# Mutating a helical minibinder against a methyl-accepting transducer protein

Target, a methyl-accepting transducer domain-containing protein from Gammaproteobacteria: MSKQSDIIGSIVQTIRGIADQTNLLALNAAIEAARAGEHGRGFAVVADEVRSLAARTSQATVEIVEVVRKNHDLSTSAVTSMQSSLSRTGLGVELANEAGEVILEIQQGSRHVVDAISQFNSTLQLQ

Starting binder, 65 residues: SEREEAERELRRALEALERAQERLEAIFRLGISDDTAERFSEAAEEYERRAQRAFEALRRFAESS

Modelled complex:
Amino acid sequence: MSKQSDIIGSIVQTIRGIADQTNLLALNAAIEAARAGEHGRGFAVVADEVRSLAARTSQATVEIVEVVRKNHDLSTSAVTSMQSSLSRTGLGVELANEAGEVILEIQQGSRHVVDAISQFNSTLQLQ
Amino acid sequence: SEREEAERELRRALEALERAQERLEAIFRLGISDDTAERFSEAAEEYERRAQRAFEALRRFAESS
Repeated sequence: MSKQSDIIGSIVQTIRGIADQTNLLALNAAIEAARAGEHGRGFAVVADEVRSLAARTSQATVEIVEVVRKNHDLSTSAVTSMQSSLSRTGLGVELANEAGEVILEIQQGSRHVVDAISQFNSTLQLQ
Repeated sequence: SEREEAERELRRALEALERAQERLEAIFRLGISDDTAERFSEAAEEYERRAQRAFEALRRFAESS
């Protein structure tokens, strides 16, 4: 979980970097298209579309980072709860109950990451 | 493992997205014209497809345990 969260975070930052580069490119393209007047109108339309796409891509990475952070916090809580259970008595019933609850929360956190990505894909499909 | 394979697929999807962005930039450097506007539009569509694939690959990686 923690290693996977680190990898997801790194990949998301890479996507954000590419989106930021694309946004800058689209801004420059819109400026140059405006300077071309009537000859740049087609290019300007596409440049605006690319800016919107880049902005949506960058926003999706922000949302994913928040879900990854929450999932990491739940994983940390899971470890802490398991350690507390072990240090108390080692009783199978109490350990199993606490570990079971935290494991379920980790599963929900992982699902939230999947859902956030799915929502982003849904957002991109409007053309 | 399945997670390692999903990670490799994700990294390949990112490389494809990066190249799609580089293509947009390359076409912009050719200058503003009706021809380059059409090519820029086609490259923007490819960029969109690559972004969707990158997030789909990320979703699959996130689902691998």

The site is a long, largely hydrophobic helical surface. Target Ile7, Ile8, Ile11 and Ile15 lie toward one end, target Thr22 and Leu53 in the middle, and target Phe43 and Val46 toward the other end. The binder lays two helices along it.

None of these binders has been made or assayed; structures and binding effects alike are computed. Each variant is built on, and compared with, the best design so far, called the baseline. Residues belong to the binder unless marked as the target's.

## Leu17 to Phe and Tyr47 to Trp

Mutating Leu17 to Phe and Tyr47 to Trp is predicted to be beneficial. Phe17 keeps leucine's contact with target Ile18 and adds target Ile15. Trp47, like tyrosine, hydrogen-bonds to target Thr22 and rests against target Leu53, but also reaches target Ala19, Ala54 and Thr57. Leu58 gains target Ile11. The larger side chains probably bury more nonpolar surface, and both enter the baseline.

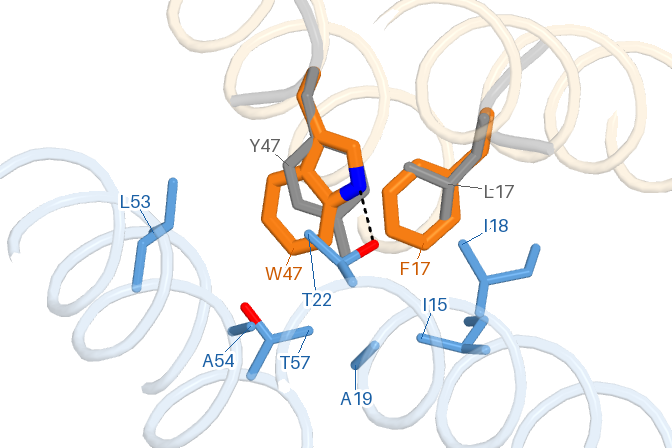
Leu17 to Phe and Tyr47 to Trp, with old side chains gray, new ones orange, and target residues, including Ile15, Thr22 and Leu53, blue. Throughout, dashed lines are the polar contacts of just the one model drawn; the description keeps to bonds found in a majority of the models.

## Glu48 to Asn and Phe55 to His

Glu48 to Asn with Phe55 to His is predicted to be strongly deleterious. Asn48 and His55 form hydrogen bonds to target Ser110 and Thr61, respectively, but position 55 loses target Ile15, among other contacts. Leu58 leaves target Ile8, and the backbone hydrogen bonds to target Gln4 disappear. The new polar contacts apparently cannot repay these losses.

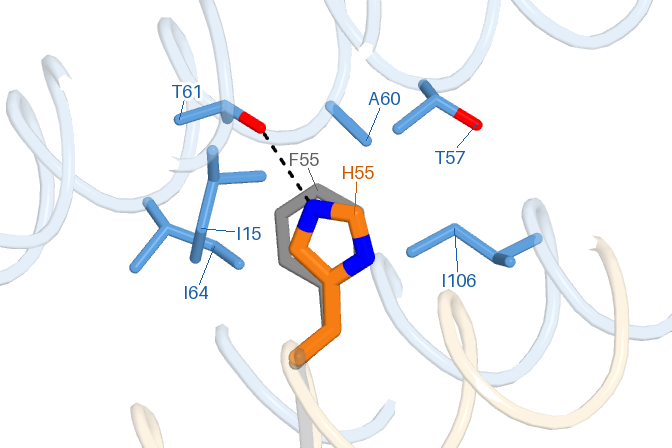
Phe55 to His near target Ile15, Thr61 and Ile64, with the old binder overlaid on the new pose.

## Phe40 to Ile and Trp47 to Met

The prediction for Phe40 to Ile plus Trp47 to Met is severely deleterious. No reliable binding arrangement emerges. In the baseline, Phe40 covers target Phe43 and Val46, while Trp47 spans the middle of the site. Removing both rings, and the hydrogen-bond donor facing target Thr22, plausibly undermines both regions.

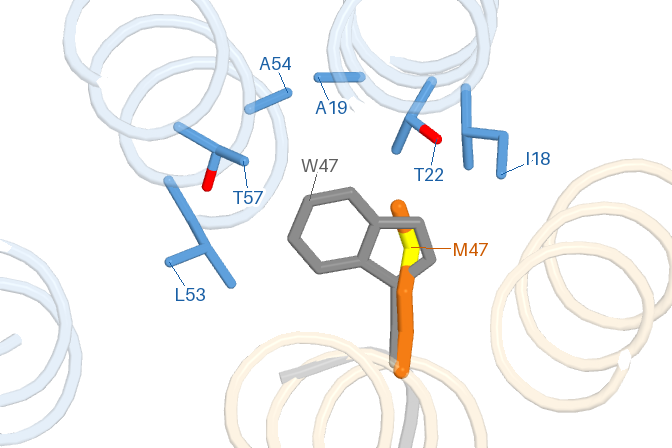
Trp47 to Met, overlaid on the baseline pose beside target Thr22 and Leu53.

## Glu7 to Met and Leu58 to Tyr

Changing Glu7 to Met and Leu58 to Tyr is predicted to be highly deleterious, and leaves the binder's placement uncertain. Glu7 only grazes target Ile7, whereas Leu58 nestles among target Ile8, Ile11 and Ile117. Tyrosine may be too bulky or polar for that space.

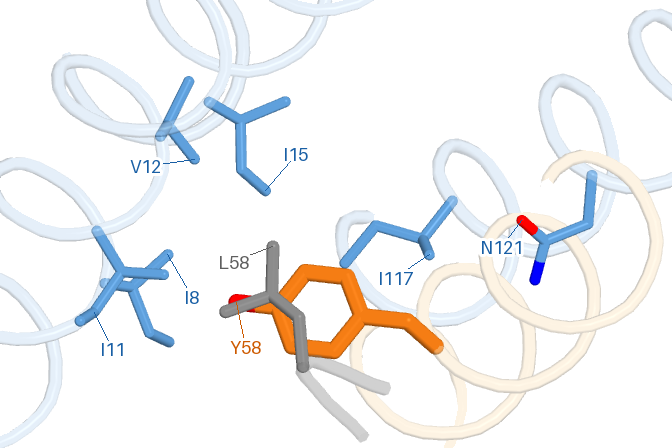
Leu58 to Tyr on the baseline pose, near target Ile8 and Ile11.

## Leu10 to Gln and Trp47 to Phe

Together, Leu10 to Gln and Trp47 to Phe are predicted to be strongly deleterious. The complex cannot be modelled with confidence. Glutamine puts an amide where leucine meets target Ile11, and phenylalanine cannot supply the hydrogen bond to target Thr22. Either change could be responsible.

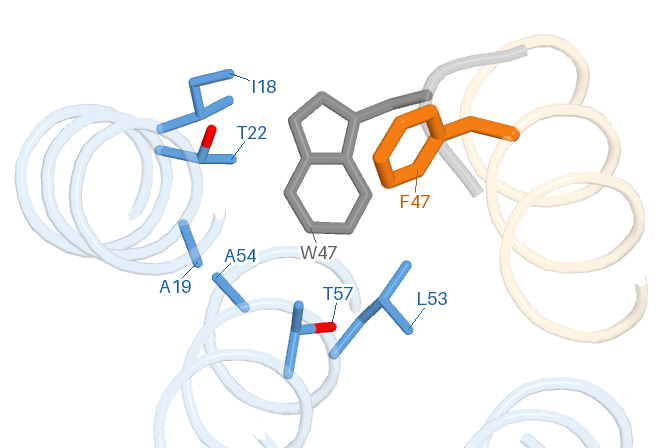
Trp47 to Phe on the baseline pose, with target Thr22, Leu53 and Thr57.

## Glu48 to Phe and Arg59 to Leu

A large deleterious effect is predicted for Glu48 to Phe with Arg59 to Leu. Glu48 originally touches target Leu53, and Arg59 target Val114. Hydrophobic replacements might seem to suit those partners, but the variant has no dependable structure, so contacts cannot explain the result.

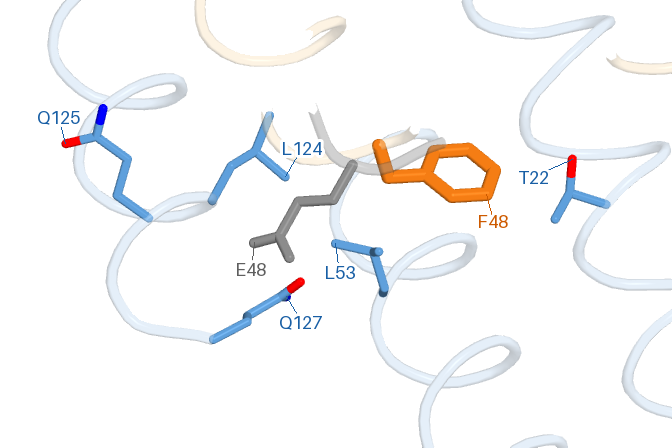
Glu48 to Phe on the baseline pose, beside target Leu53 and Leu124.

## Ser41 to Glu and Leu58 to Trp

Combining Ser41 to Glu with Leu58 to Trp is predicted to be severely deleterious, with no clear binding mode. Glutamate brings charge to where the small serine meets target Val46, and tryptophan may crowd target Ile8 and Ile11.

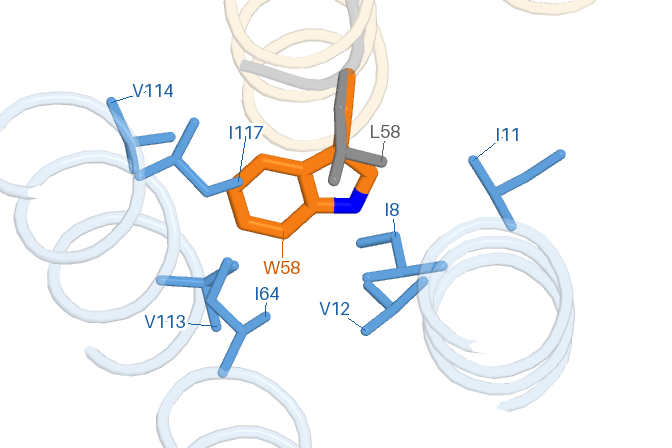
Leu58 to Trp on the baseline pose, among target Ile8, Ile11 and Ile64.

## Phe17 to Lys and Phe40 to Asp

Phe17 to Lys paired with Phe40 to Asp is predicted to be highly deleterious. The binder cannot be placed reliably. The original rings cover target Ile15 and Ile18 in one region and target Phe43 and Val46 in another. Burying charges there would probably cost hydration without providing a salt bridge.

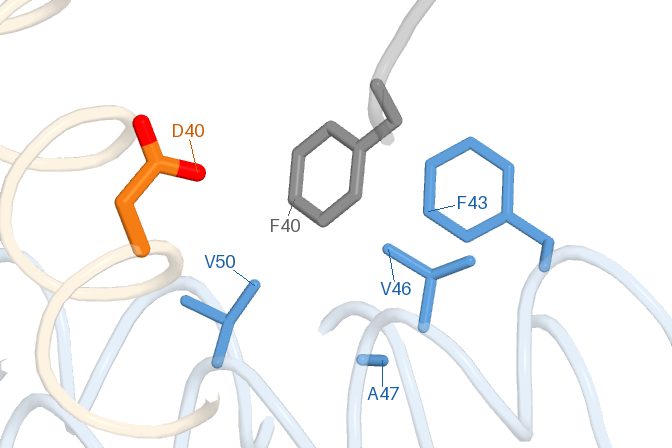
Phe40 to Asp on the baseline pose, facing target Phe43 and Val46.

## Glu48 to Met and Glu63 to Val

For Glu48 to Met with Glu63 to Val, the predicted effect is strongly deleterious. Met48 retains target Leu53, but Val63 loses glutamate's contact with target Val114. Trp47 also parts from target Ala19, and Leu58 from target Ile8 and Ile11, suggesting that the disturbance spreads beyond the mutated positions.

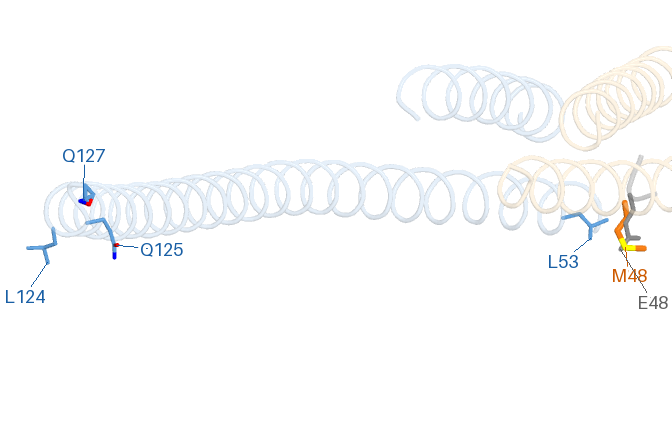
Glu48 to Met beside target Leu53 and Leu124.

## Ala37 to Glu and Glu48 to Asp

Ala37 to Glu with Glu48 to Asp is predicted to be beneficial. The longer Glu37 keeps target Phe43 and extends to target Gly42, while Asp48 preserves both the negative charge and the contact with target Leu53. The added reach may help, though so small a change in contacts explains little. Both mutations are carried forward.

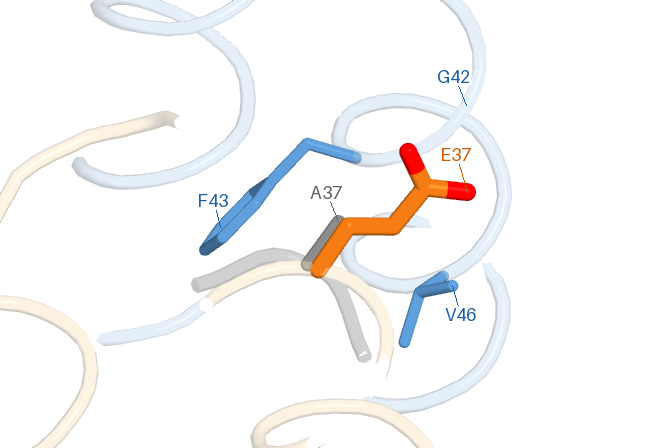
Ala37 to Glu beside target Gly42, Phe43 and Val46.

## Glu37 to His and Phe61 to Leu

Mutating Glu37 to His and Phe61 to Leu is predicted to be severely deleterious. His37 retains target Gly42 and Phe43. Phe61, however, lies against target Ile7 and Ile8 and makes a backbone hydrogen bond to target Gln4, whereas Leu61 only brushes this end of the site. Losing the ring is the likelier cause.

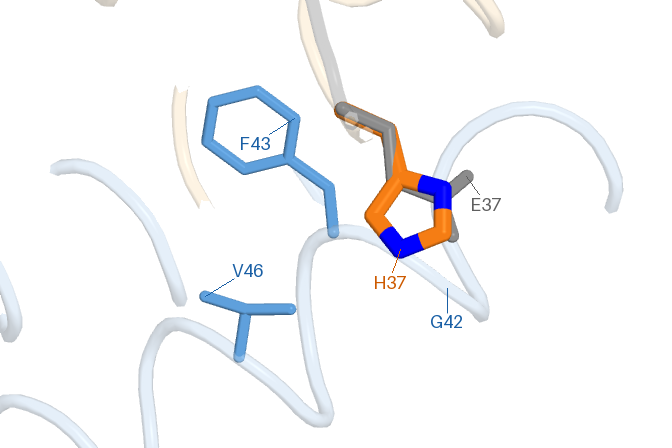
Glu37 to His near target Gly42 and Phe43, with the old binder overlaid on the new pose.

## Trp47 to Tyr and Ala62 to Ile

Trp47 to Tyr with Ala62 to Ile is predicted to be neutral. Tyrosine keeps the hydrogen bond to target Thr22 but covers less surface. Ile62 settles against target Ile8, which alanine scarcely reaches, while Leu58 loses target Ile8 and Ile11. Gains and losses may cancel, and the baseline keeps Trp47 and Ala62.

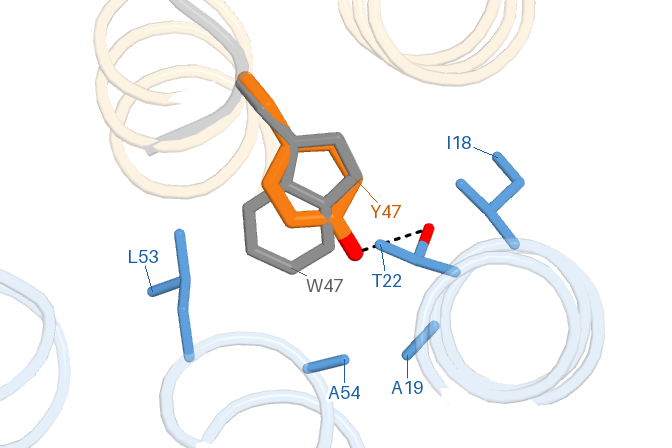
Trp47 to Tyr near target Thr22 and Leu53, with the old binder overlaid on the new pose.

## Leu58 to Tyr and Phe61 to Val

The pairing of Leu58 to Tyr and Phe61 to Val is predicted to be highly deleterious, and yields no trustworthy complex. The original residues jointly cover target Ile7, Ile8 and Ile11. Enlarging one while shrinking the other probably spoils that fit.

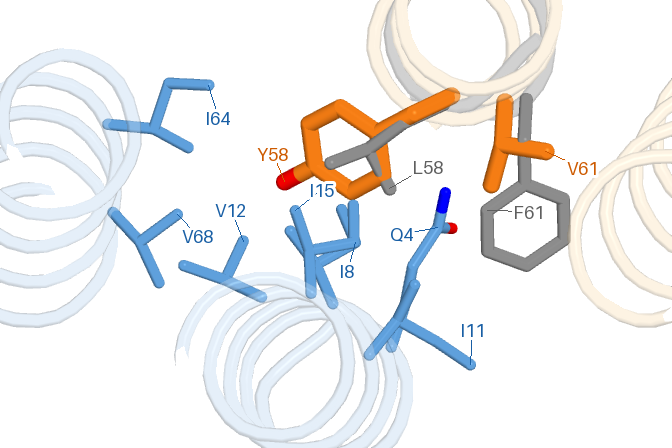
Leu58 to Tyr and Phe61 to Val on the baseline pose, near target Gln4, Ile8 and Ile11.

## Phe28 to Ala and Phe40 to Lys

Phe28 to Ala plus Phe40 to Lys is predicted to be strongly deleterious. The binder's position is unresolved. Alanine removes a ring spanning target Leu25, Asn28, Ala29 and Glu32, and lysine introduces charge near target Phe43 and Val46. This end likely loses much of its hydrophobic packing.

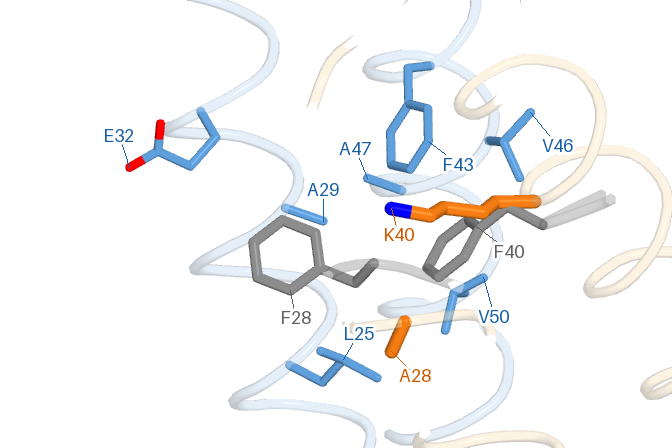
Phe28 to Ala and Phe40 to Lys on the baseline pose, with target Leu25, Phe43 and Val46.

## Glu18 to Val and Ala44 to Phe

Changing Glu18 to Val and Ala44 to Phe is predicted to be severely deleterious, with no well-defined complex. Glu18 leans on target Ile18, and Ala44 sits just within reach of target Val50 and Leu53. Such light contact need not mean there is room for a ring, and Phe44 may clash.

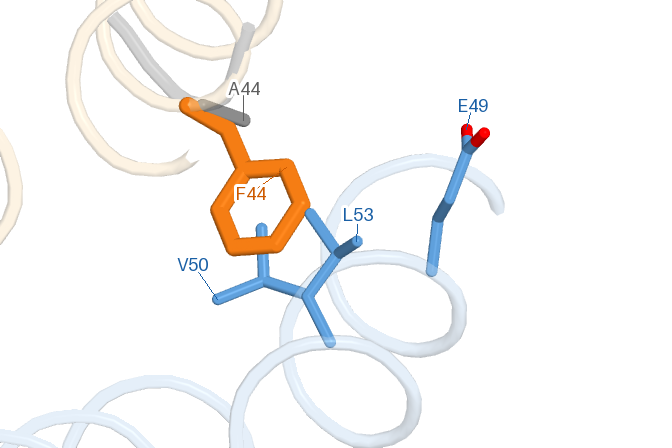
Ala44 to Phe on the baseline pose, beside target Glu49, Val50 and Leu53.

## Arg11 to Tyr and Gln21 to Phe

Together, Arg11 to Tyr and Gln21 to Phe are predicted to be beneficial. Arg11 has no stable partner, whereas Tyr11 meets target Ile11. Phe21 keeps target Thr22 and trades target Ile18 for target Gln21 and Leu25, the latter losing its contact with binder Glu25. The rings plausibly broaden the hydrophobic face of the first helix, and both join the baseline.

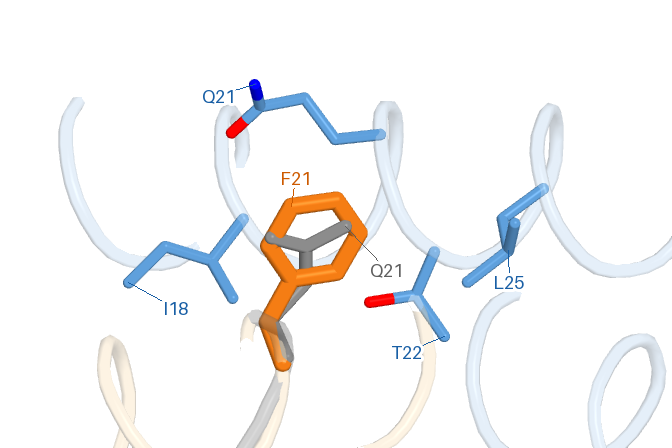
Binder Gln21 to Phe among target Ile18, Gln21, Thr22 and Leu25.

## The resulting design and what the target favors

The best design carries Arg11 to Tyr, Leu17 to Phe, Gln21 to Phe, Ala37 to Glu, Tyr47 to Trp and Glu48 to Asp. It is predicted to be far better than the starting binder, and its interface is modelled with confidence.

Final binder: SEREEAERELYRALEAFERAFERLEAIFRLGISDDTEERFSEAAEEWDRRAQRAFEALRRFAESS

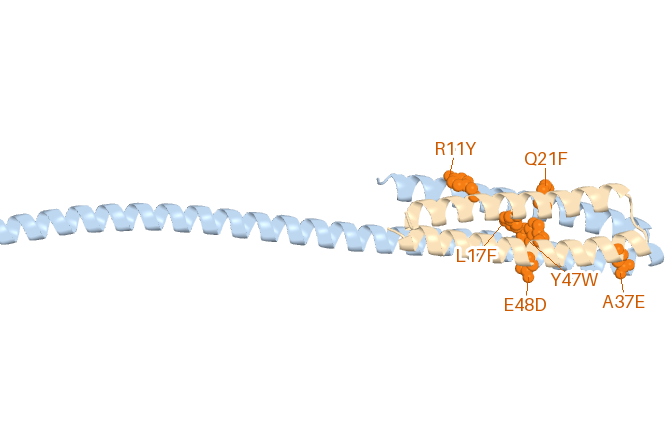
The final complex, with the target pale blue, the binder pale orange and side chains that differ from the start as orange spheres.

Because the mutations come in pairs, preferences at single positions are inferences. The predictions favor a continuous hydrophobic face. On the first helix, Leu10, Tyr11, Leu14 and Phe17 cover target Ile11, Ile15 and Ile18, while aromatic Phe21 and Phe28 meet target Leu25. On the second, Phe40, Phe55 and Phe61 cover nonpolar patches, and Leu58 supplies a compact aliphatic side chain. Position 47 suits a ring that can hydrogen-bond to target Thr22, either tryptophan or tyrosine. Acidic residues suit positions 37 and 48, and the binder's C-terminal end hydrogen-bonds to target Gln4.

The predictions disfavor smaller, polar or charged replacements for the interface phenylalanines, bulky rings at positions 44 and 58, and hydrophobic residues at position 48. Added rings appear most useful at positions 11, 17 and 21, where they extend the existing hydrophobic face.